The binder covers a patch of the Vibrio ribosome-associated translation inhibitor RaiA where a sheet meets a helix. The patch offers an exposed strand edge, a short loop, hydrophobic side chains and a row of positive charges along the helix. The binder is a nanobody, and both chains are numbered sequentially, without an antibody numbering scheme.

Target sequence: MKVNITGKNIEITSAIREHIESKFKKLEKWQVDIIKCQTNFSEEPNKQKKFEAVITVPKGQLVASAIHEDLYTAVNEVEQKIERQLNKLRHKPEARRAEKPELEEELD

Starting nanobody: QVQLQESGGGTVQPGGSLKLSCSAAPERLSSFNAVGWFRQAPGQEREFVAGIVSLFSLTYYADSVKGRFTISRDNAMNAVYLQMNSVKAEDTAVYYCAAVRPEGFLWDPDEFDYWGQGTQVTVSS

The predicted pose of the binder on its target:
Amino acid sequence: MKVNITGKNIEITSAIREHIESKFKKLEKWQVDIIKCQTNFSEEPNKQKKFEAVITVPKGQLVASAIHEDLYTAVNEVEQKIERQLNKLRHKPEARRAEKPELEEELD
Amino acid sequence: QVQLQESGGGTVQPGGSLKLSCSAAPERLSSFNAVGWFRQAPGQEREFVAGIVSLFSLTYYADSVKGRFTISRDNAMNAVYLQMNSVKAEDTAVYYCAAVRPEGFLWDPDEFDYWGQGTQVTVSS
Repeated sequence: MKVNITGKNIEITSAIREHIESKFKKLEKWQVDIIKCQTNFSEEPNKQKKFEAVITVPKGQLVASAIHEDLYTAVNEVEQKIERQLNKLRHKPEARRAEKPELEEELD
Repeated sequence: QVQLQESGGGTVQPGGSLKLSCSAAPERLSSFNAVGWFRQAPGQEREFVAGIVSLFSLTYYADSVKGRFTISRDNAMNAVYLQMNSVKAEDTAVYYCAAVRPEGFLWDPDEFDYWGQGTQVTVSS
């Protein structure tokens, strides 16, 4: 999965880029077709950093953002928000997914 | 506490145009991660029409309105607009402005936390 990473008045070091790419690779475990991933860092008042993400999936787009003094923490928070959203999209409690009528009634 | 307000609804002839506006108070529309337009015809569920994401001002549209409707944002005026062109009878509905923060699916009305009261658009001869 390719992650587009931009920064407004923030240097995107190789360390933070690798952190973002590693965290966002975990999203692949949800088996949702992620078409595009766009992210941005920006400065906020009081030494806060904002990290924003827009994730494109076949149904459309989802958004998440977080603000924190630490860039890595902001990335982690956004990734966790996206995981919650992907879990909702999948309806991942196995009982709800496993009970799709077509699949459960007719499998031999 | 945050209130969204739509305006610009009315009656329009098929093939005509109408411009809807949305504003927010006391917070500004720019404080939301995304703002969208939904619509609901009698006896139907709310359906997504168009949205604009704060990041990069990305716009996105339902297939049924692509090429005919344009969403735009004016942060100075604290407004999001829906320009409706080449309107059809099936565009008749109550149009709602909605906004989401801090995260959500932008096609699903259940993911939007803030809603306006709606404005009626009627397409008739």

All structures here are modeled, and every effect on binding is an estimate that no experiment has checked. Each variant is compared with the reference, the best design up to that point. Edits always refer to the nanobody.

What does L106I+W107L+E111D do in CDR3? L106 lies against target Q61 and pairs with its backbone, W107 covers target K59, G60 and Q61, and E111 forms a salt bridge with target K88.

Prediction: The variant ranks about level with the start and is set aside. The binder settles differently: I106 keeps the pairing and adds target V63, L107 loses Q61, and D111 retains the bridge. The edits could each be neutral or could offset one another.

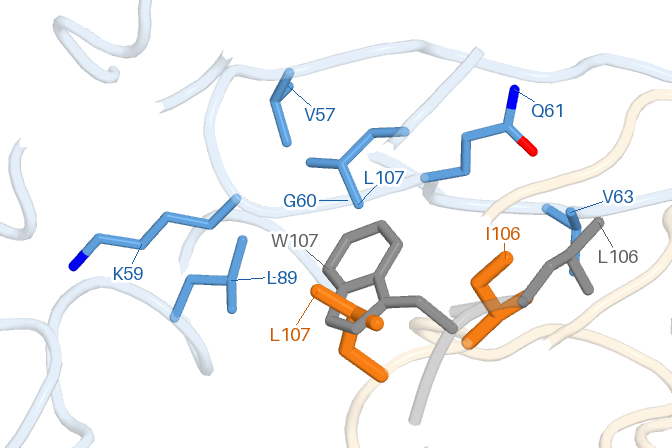
W107L and L106I near target K59, G60, Q61 and V63, with old side chains gray, new ones orange and target residues blue. Only one of the repeated predictions is pictured each time, with dashes for its possible hydrogen bonds; a bond that most other predictions lack is treated as absent in the text.

How does L58I fare in CDR2, where the leucine rests against target V54?

Prediction: No real change is expected, and the reference stands. Isoleucine makes the same contact, so this spot seems to accept either shape.

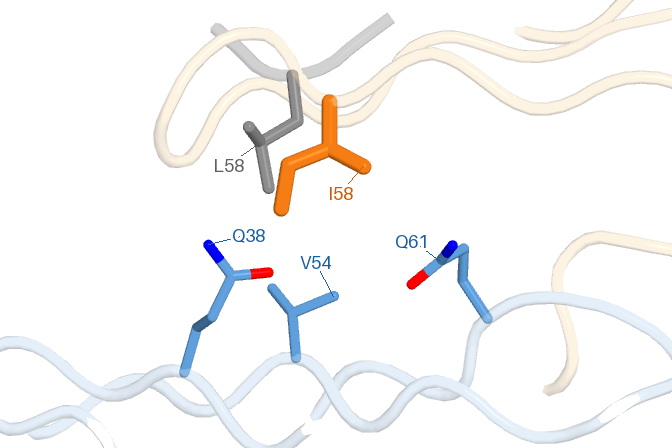
L58I with target Q38, V54 and Q61.

What follows from V53A, also in CDR2? The valine sits against target V63.

Prediction: This edit is expected to reduce affinity and is dropped. The variant has no reliably modeled placement, so its contacts cannot be read. Alanine may be too small to cover V63.

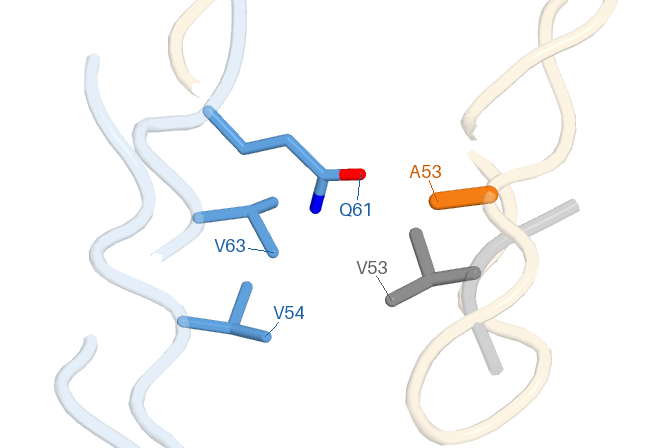
V53A with target V54, Q61 and V63.

What happens with P102E in CDR3? The proline only grazes target V63, A64 and S65.

Prediction: The variant ranks better and becomes the reference. E102 forms a backbone hydrogen bond with target S65 and a salt bridge with target K81. Glutamate brings both a backbone NH, which proline lacks, and a negative charge, so it probably suits a spot between the strand edge and the basic helix.

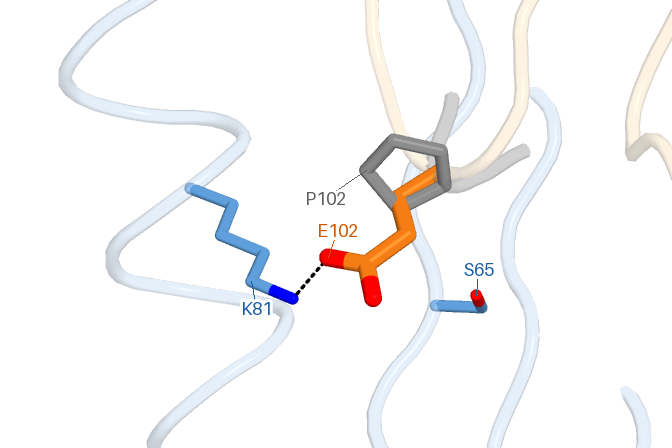
P102E with target S65 and K81.

What is the effect of G104N? This CDR3 glycine bonds through its backbone to the backbone of target V63.

Prediction: The result is a predicted loss, so glycine stays. N104 touches target Q85, but the backbone bond disappears and the binder moves, separating its V53 from target V63 and its N33 from target S65. There is probably little room for a side chain where the backbones meet.

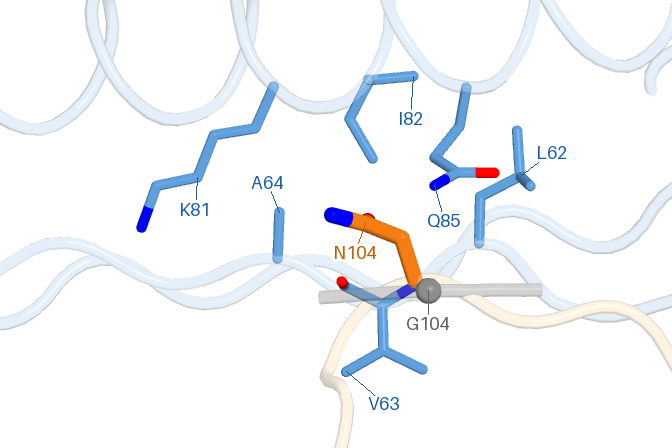
G104N with target L62, V63, A64, K81 and Q85.

Where does Y60G lead? This CDR2 tyrosine leans on target Q61.

Prediction: The ranking hardly moves, and the edit is not kept. In a shifted arrangement, the binder's G60 brushes P101, E102 and L103 of the target's tail. Binder V53 leaves target V63, while binder S54 gains a hydrogen bond to target E52. Such trades may balance, and the ring appears dispensable here.

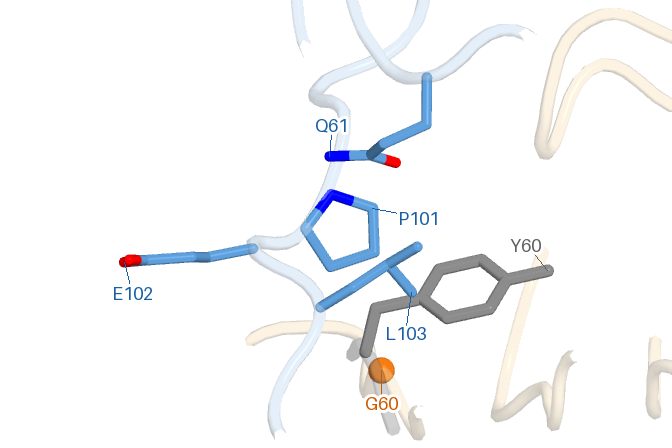
Y60G with the target's Q61, P101, E102 and L103.

How does the interface respond to E103L in CDR3? The glutamate lies along target A64 and K81 and forms a salt bridge with target R84.

Prediction: Affinity is expected to fall sharply, and the reference is unchanged. The new leucine contacts target V63 and bonds to its backbone, but the salt bridge is gone. The binder is displaced, and its L106 no longer pairs with target Q61. The charge likely helps hold CDR3 in register.

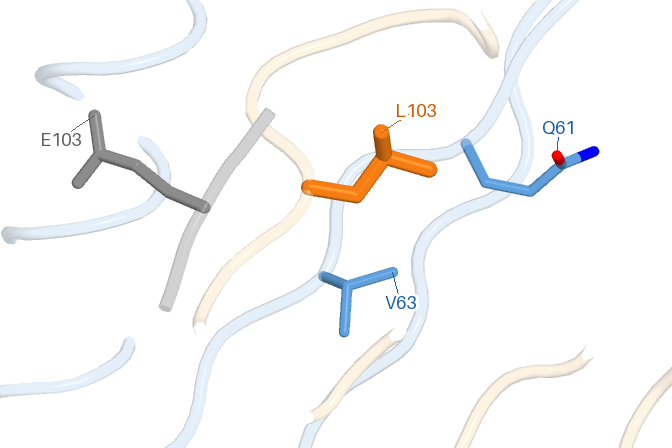
E103L with target Q61 and V63, the old binder overlaid on the new pose.

What does L106I do by itself? In the current reference, the leucine touches target Q61 and V63 and pairs with the Q61 backbone.

Prediction: A large predicted gain makes this the new reference. Isoleucine keeps the same partners, so its own contacts do not explain the result. Elsewhere, binder N33, S54 and L55 pick up target V63, E52 and Q38, respectively, while binder N33 releases target S65 and binder L58 leaves target V54. Side chains branched at the beta carbon favor extended backbones, which may steady the strand pairing.

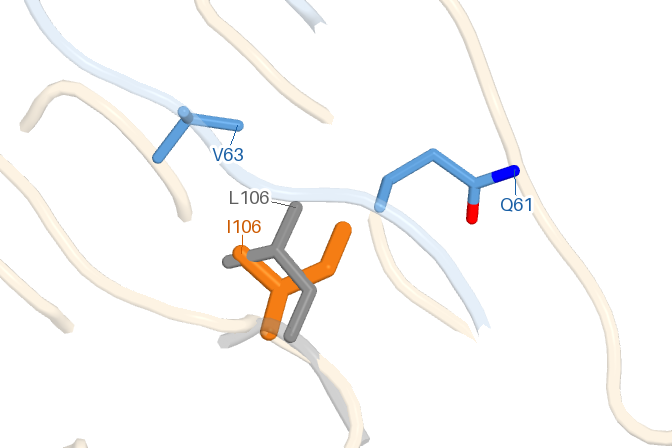
L106I with target Q61 and V63.

And W107L by itself? The tryptophan now lies over target G60 and hydrogen bonds to target Q61.

Prediction: This variant ranks far worse and is discarded. L107 touches target K59 and G60 but cannot make the hydrogen bond, and the contacts just gained by binder N33, S54 and L55 vanish. In this setting the large ring seems to support the fit. Opposing effects at 106 and 107 could explain the level result of the first variant, although its background differed.

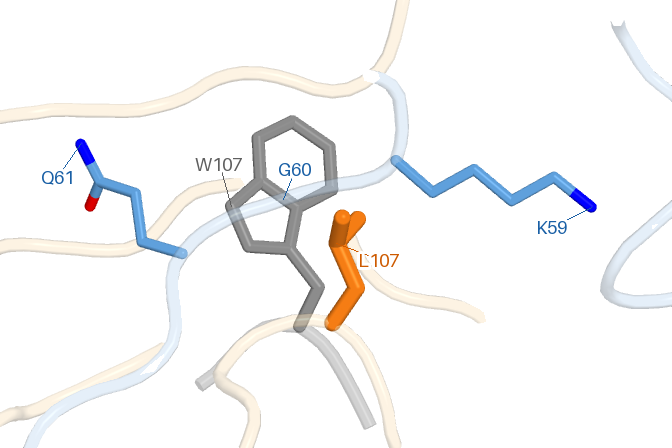
W107L with target K59, G60 and Q61.

What comes of N33W in CDR1, where the asparagine touches target V63?

Prediction: The predicted loss is large, so asparagine remains. W33 still reaches V63, but the binder is repositioned, with its V53 moving from target V63 to Q61 and its S54 losing target E52. The bulky ring probably crowds the space beside the sheet.

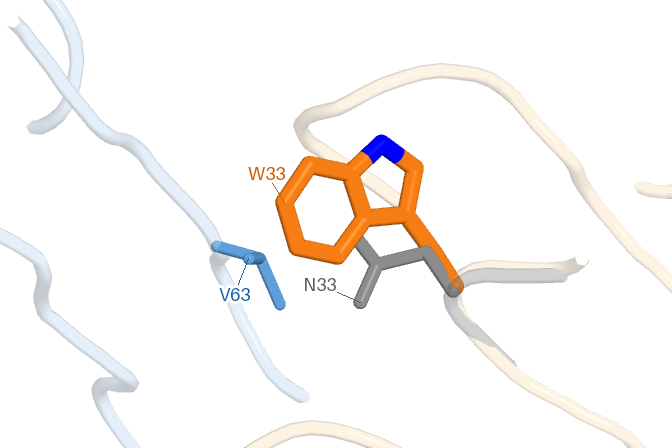
N33W with target V63, the old binder overlaid on the new pose.

How does E102P+F105Y+W107G compare? Binder E102 holds target S65 and K81, and W107 contacts target G60 and Q61. Between them in CDR3, F105 lies against target K59 through L62 and L89, with a backbone hydrogen bond to target Q85.

Prediction: The combination ranks far worse and is not adopted. Y105 gains a hydrogen bond to the backbone of target K59, but the one to Q85 is lost. Proline gives up the S65 bond and the K81 salt bridge, and G107 makes no lasting contact. Those losses plausibly outweigh the new bond, though no single edit can be blamed.

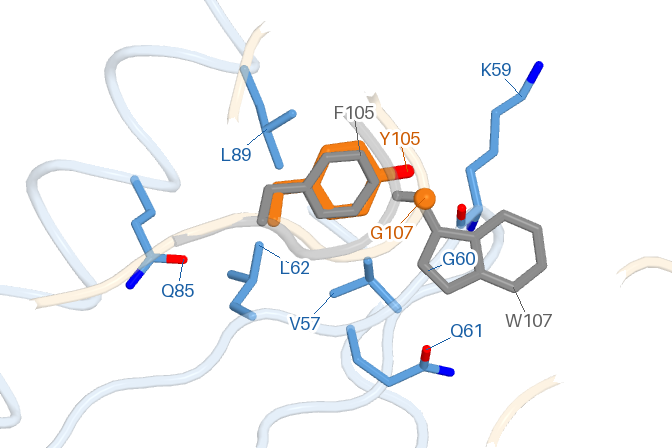
F105Y and W107G with target K59, G60, Q61, L62, Q85 and L89.

What about F105Y+W107L+E111D? Again, F105 spans the target's K59 loop, L62, Q85 and L89, and W107 contacts target G60 and Q61. E111 bridges to target K88.

Prediction: Together these edits are expected to enhance affinity, and all enter the reference. The binder resettles, with Y105 bonded to the backbone of target K59 while keeping L62, L89 and Q85. L107 touches K59, D111 preserves the salt bridge, and binder N33 regains target S65. The tyrosine may anchor the target loop in a way that makes tryptophan less necessary, but this variant cannot apportion the credit.

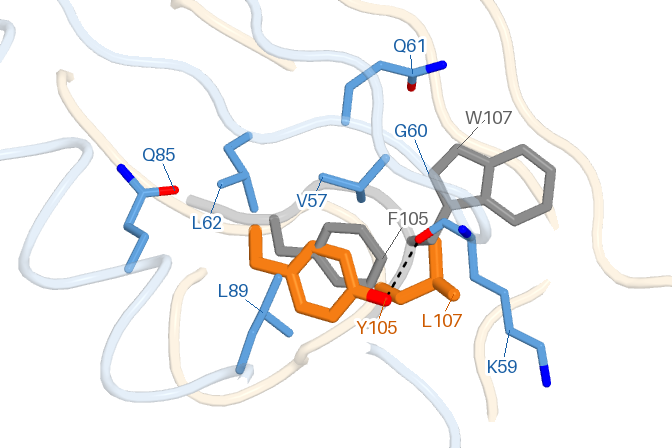
F105Y and W107L with target K59, G60, Q61, L62, Q85 and L89.

What happens under Y105F, which removes just the hydroxyl? The tyrosine bonds to the backbone of target K59, touches target L62 and L89, and bonds through its own backbone to target Q85.

Prediction: A steep loss is predicted, and tyrosine is retained. F105 touches more of the target loop and keeps the Q85 bond, yet it cannot hydrogen bond to K59. This isolates the hydroxyl as important alongside binder L107 and D111, probably because it fastens the ring to the loop.

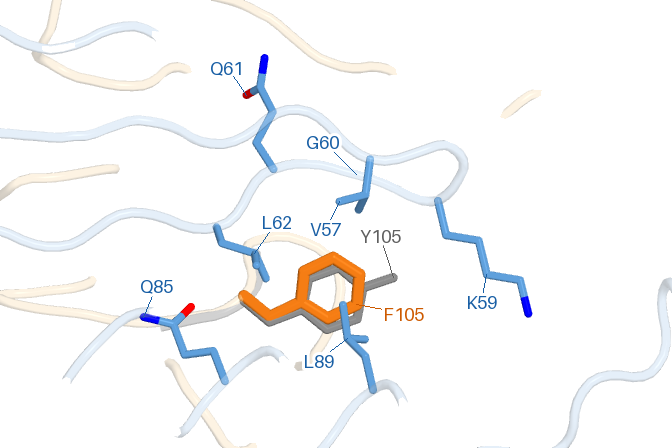
Y105F with target K59, G60, Q61, L62, Q85 and L89.

What does S57G change? This CDR2 serine has no consistent partner on the target.

Prediction: The variant ranks essentially the same, and the reference carries on. Glycine finds no partner either, as fits a position outside the working interface.

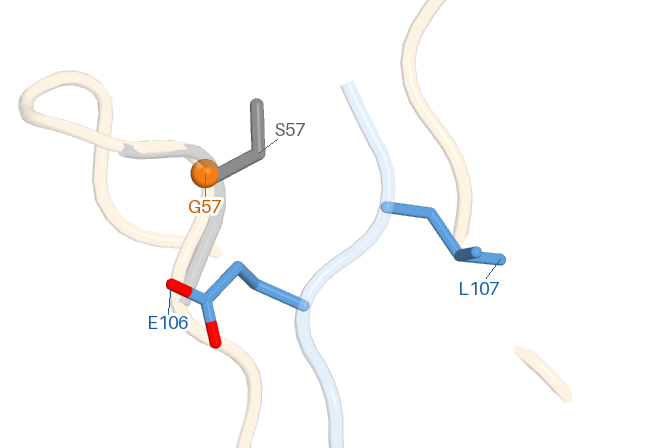
S57G with the target's E106 and L107, the old binder overlaid on the new pose.

How does N33S fare? The asparagine now touches target V63 and hydrogen bonds to target S65.

Prediction: Expected affinity is about unchanged, so the edit is left out. Serine reproduces both interactions. Given the result with tryptophan, a compact polar residue appears to suit this position.

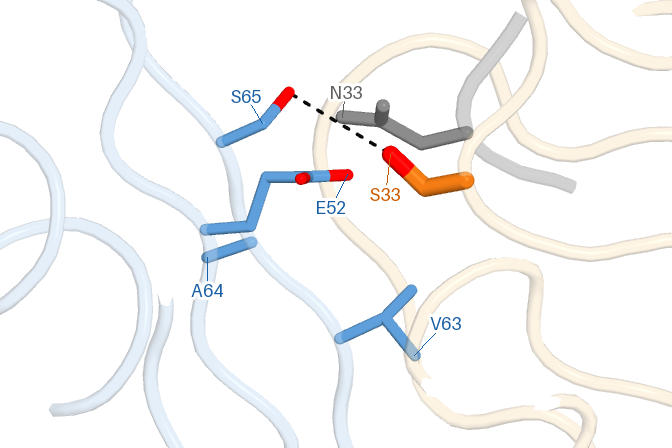
N33S with target E52, V63, A64 and S65.

What results from E103K+Y105F+L107Y? Binder E103 lies along target A64 and K81 and bridges to R84. Y105 engages target K59, L62, Q85 and L89, and L107 touches target K59.

Prediction: The variant ranks far below the reference and is dropped. K103 stays beside A64 and K81 without the salt bridge, F105 lacks the hydrogen bonds to K59 and Q85, and Y107 touches target G60. Lysine is likely repelled by the basic helix, but Y105F was already very costly alone, so the shares remain uncertain.

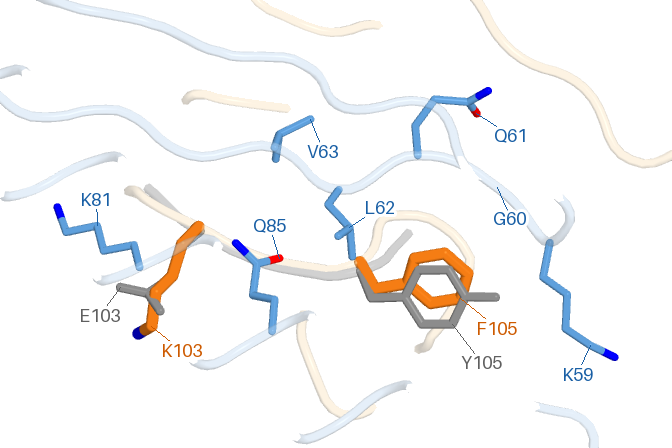
Y105F and E103K with target K59, Q61, L62, V63, K81 and Q85.

The best design overall carries P102E+F105Y+L106I+W107L+E111D. It ranks far better than the start, and its interface is modeled with confidence.

Final nanobody: QVQLQESGGGTVQPGGSLKLSCSAAPERLSSFNAVGWFRQAPGQEREFVAGIVSLFSLTYYADSVKGRFTISRDNAMNAVYLQMNSVKAEDTAVYYCAAVREEGYILDPDDFDYWGQGTQVTVSS

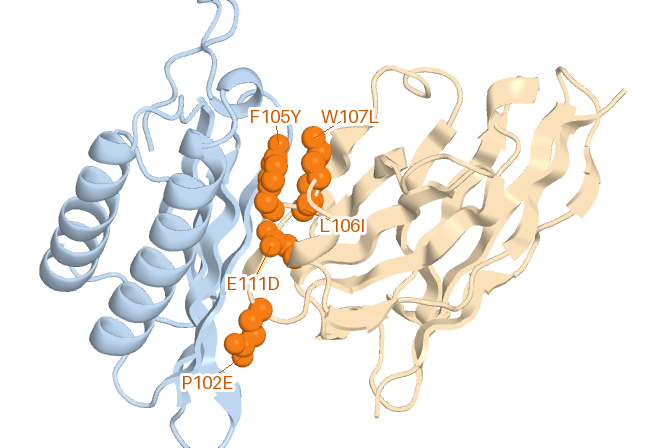
The final complex, with the target pale blue, the binder pale orange and side chains that differ from the start as orange spheres.

The predictions favor a CDR3 that runs along the target's strand edge, with binder E102, G104 and I106 pairing with the backbones of target S65, V63 and Q61. That arrangement prefers glycine at 104 and isoleucine at 106. The basic helix is met by acidic side chains: binder E102 faces target K81, E103 faces R84, D108 reaches K88 and K92, and either acid at 111 can bridge to K88.

At binder position 105, the models favor tyrosine, its ring against target L62 and L89 and its hydroxyl at the K59 backbone. Position 107 depends on context, since leucine in place of tryptophan is costly alone but accepted together with Y105 and D111. On the sheet, target V63 is best served by valine at binder position 53 and a compact polar residue at 33, while binder positions 57, 58 and 60 tolerate the edits tried.

The choices the predictions disfavor are proline at 102, loss of the negative charge at 103, asparagine at 104, removal of the hydroxyl at 105, alanine at 53 and a bulky ring at 33.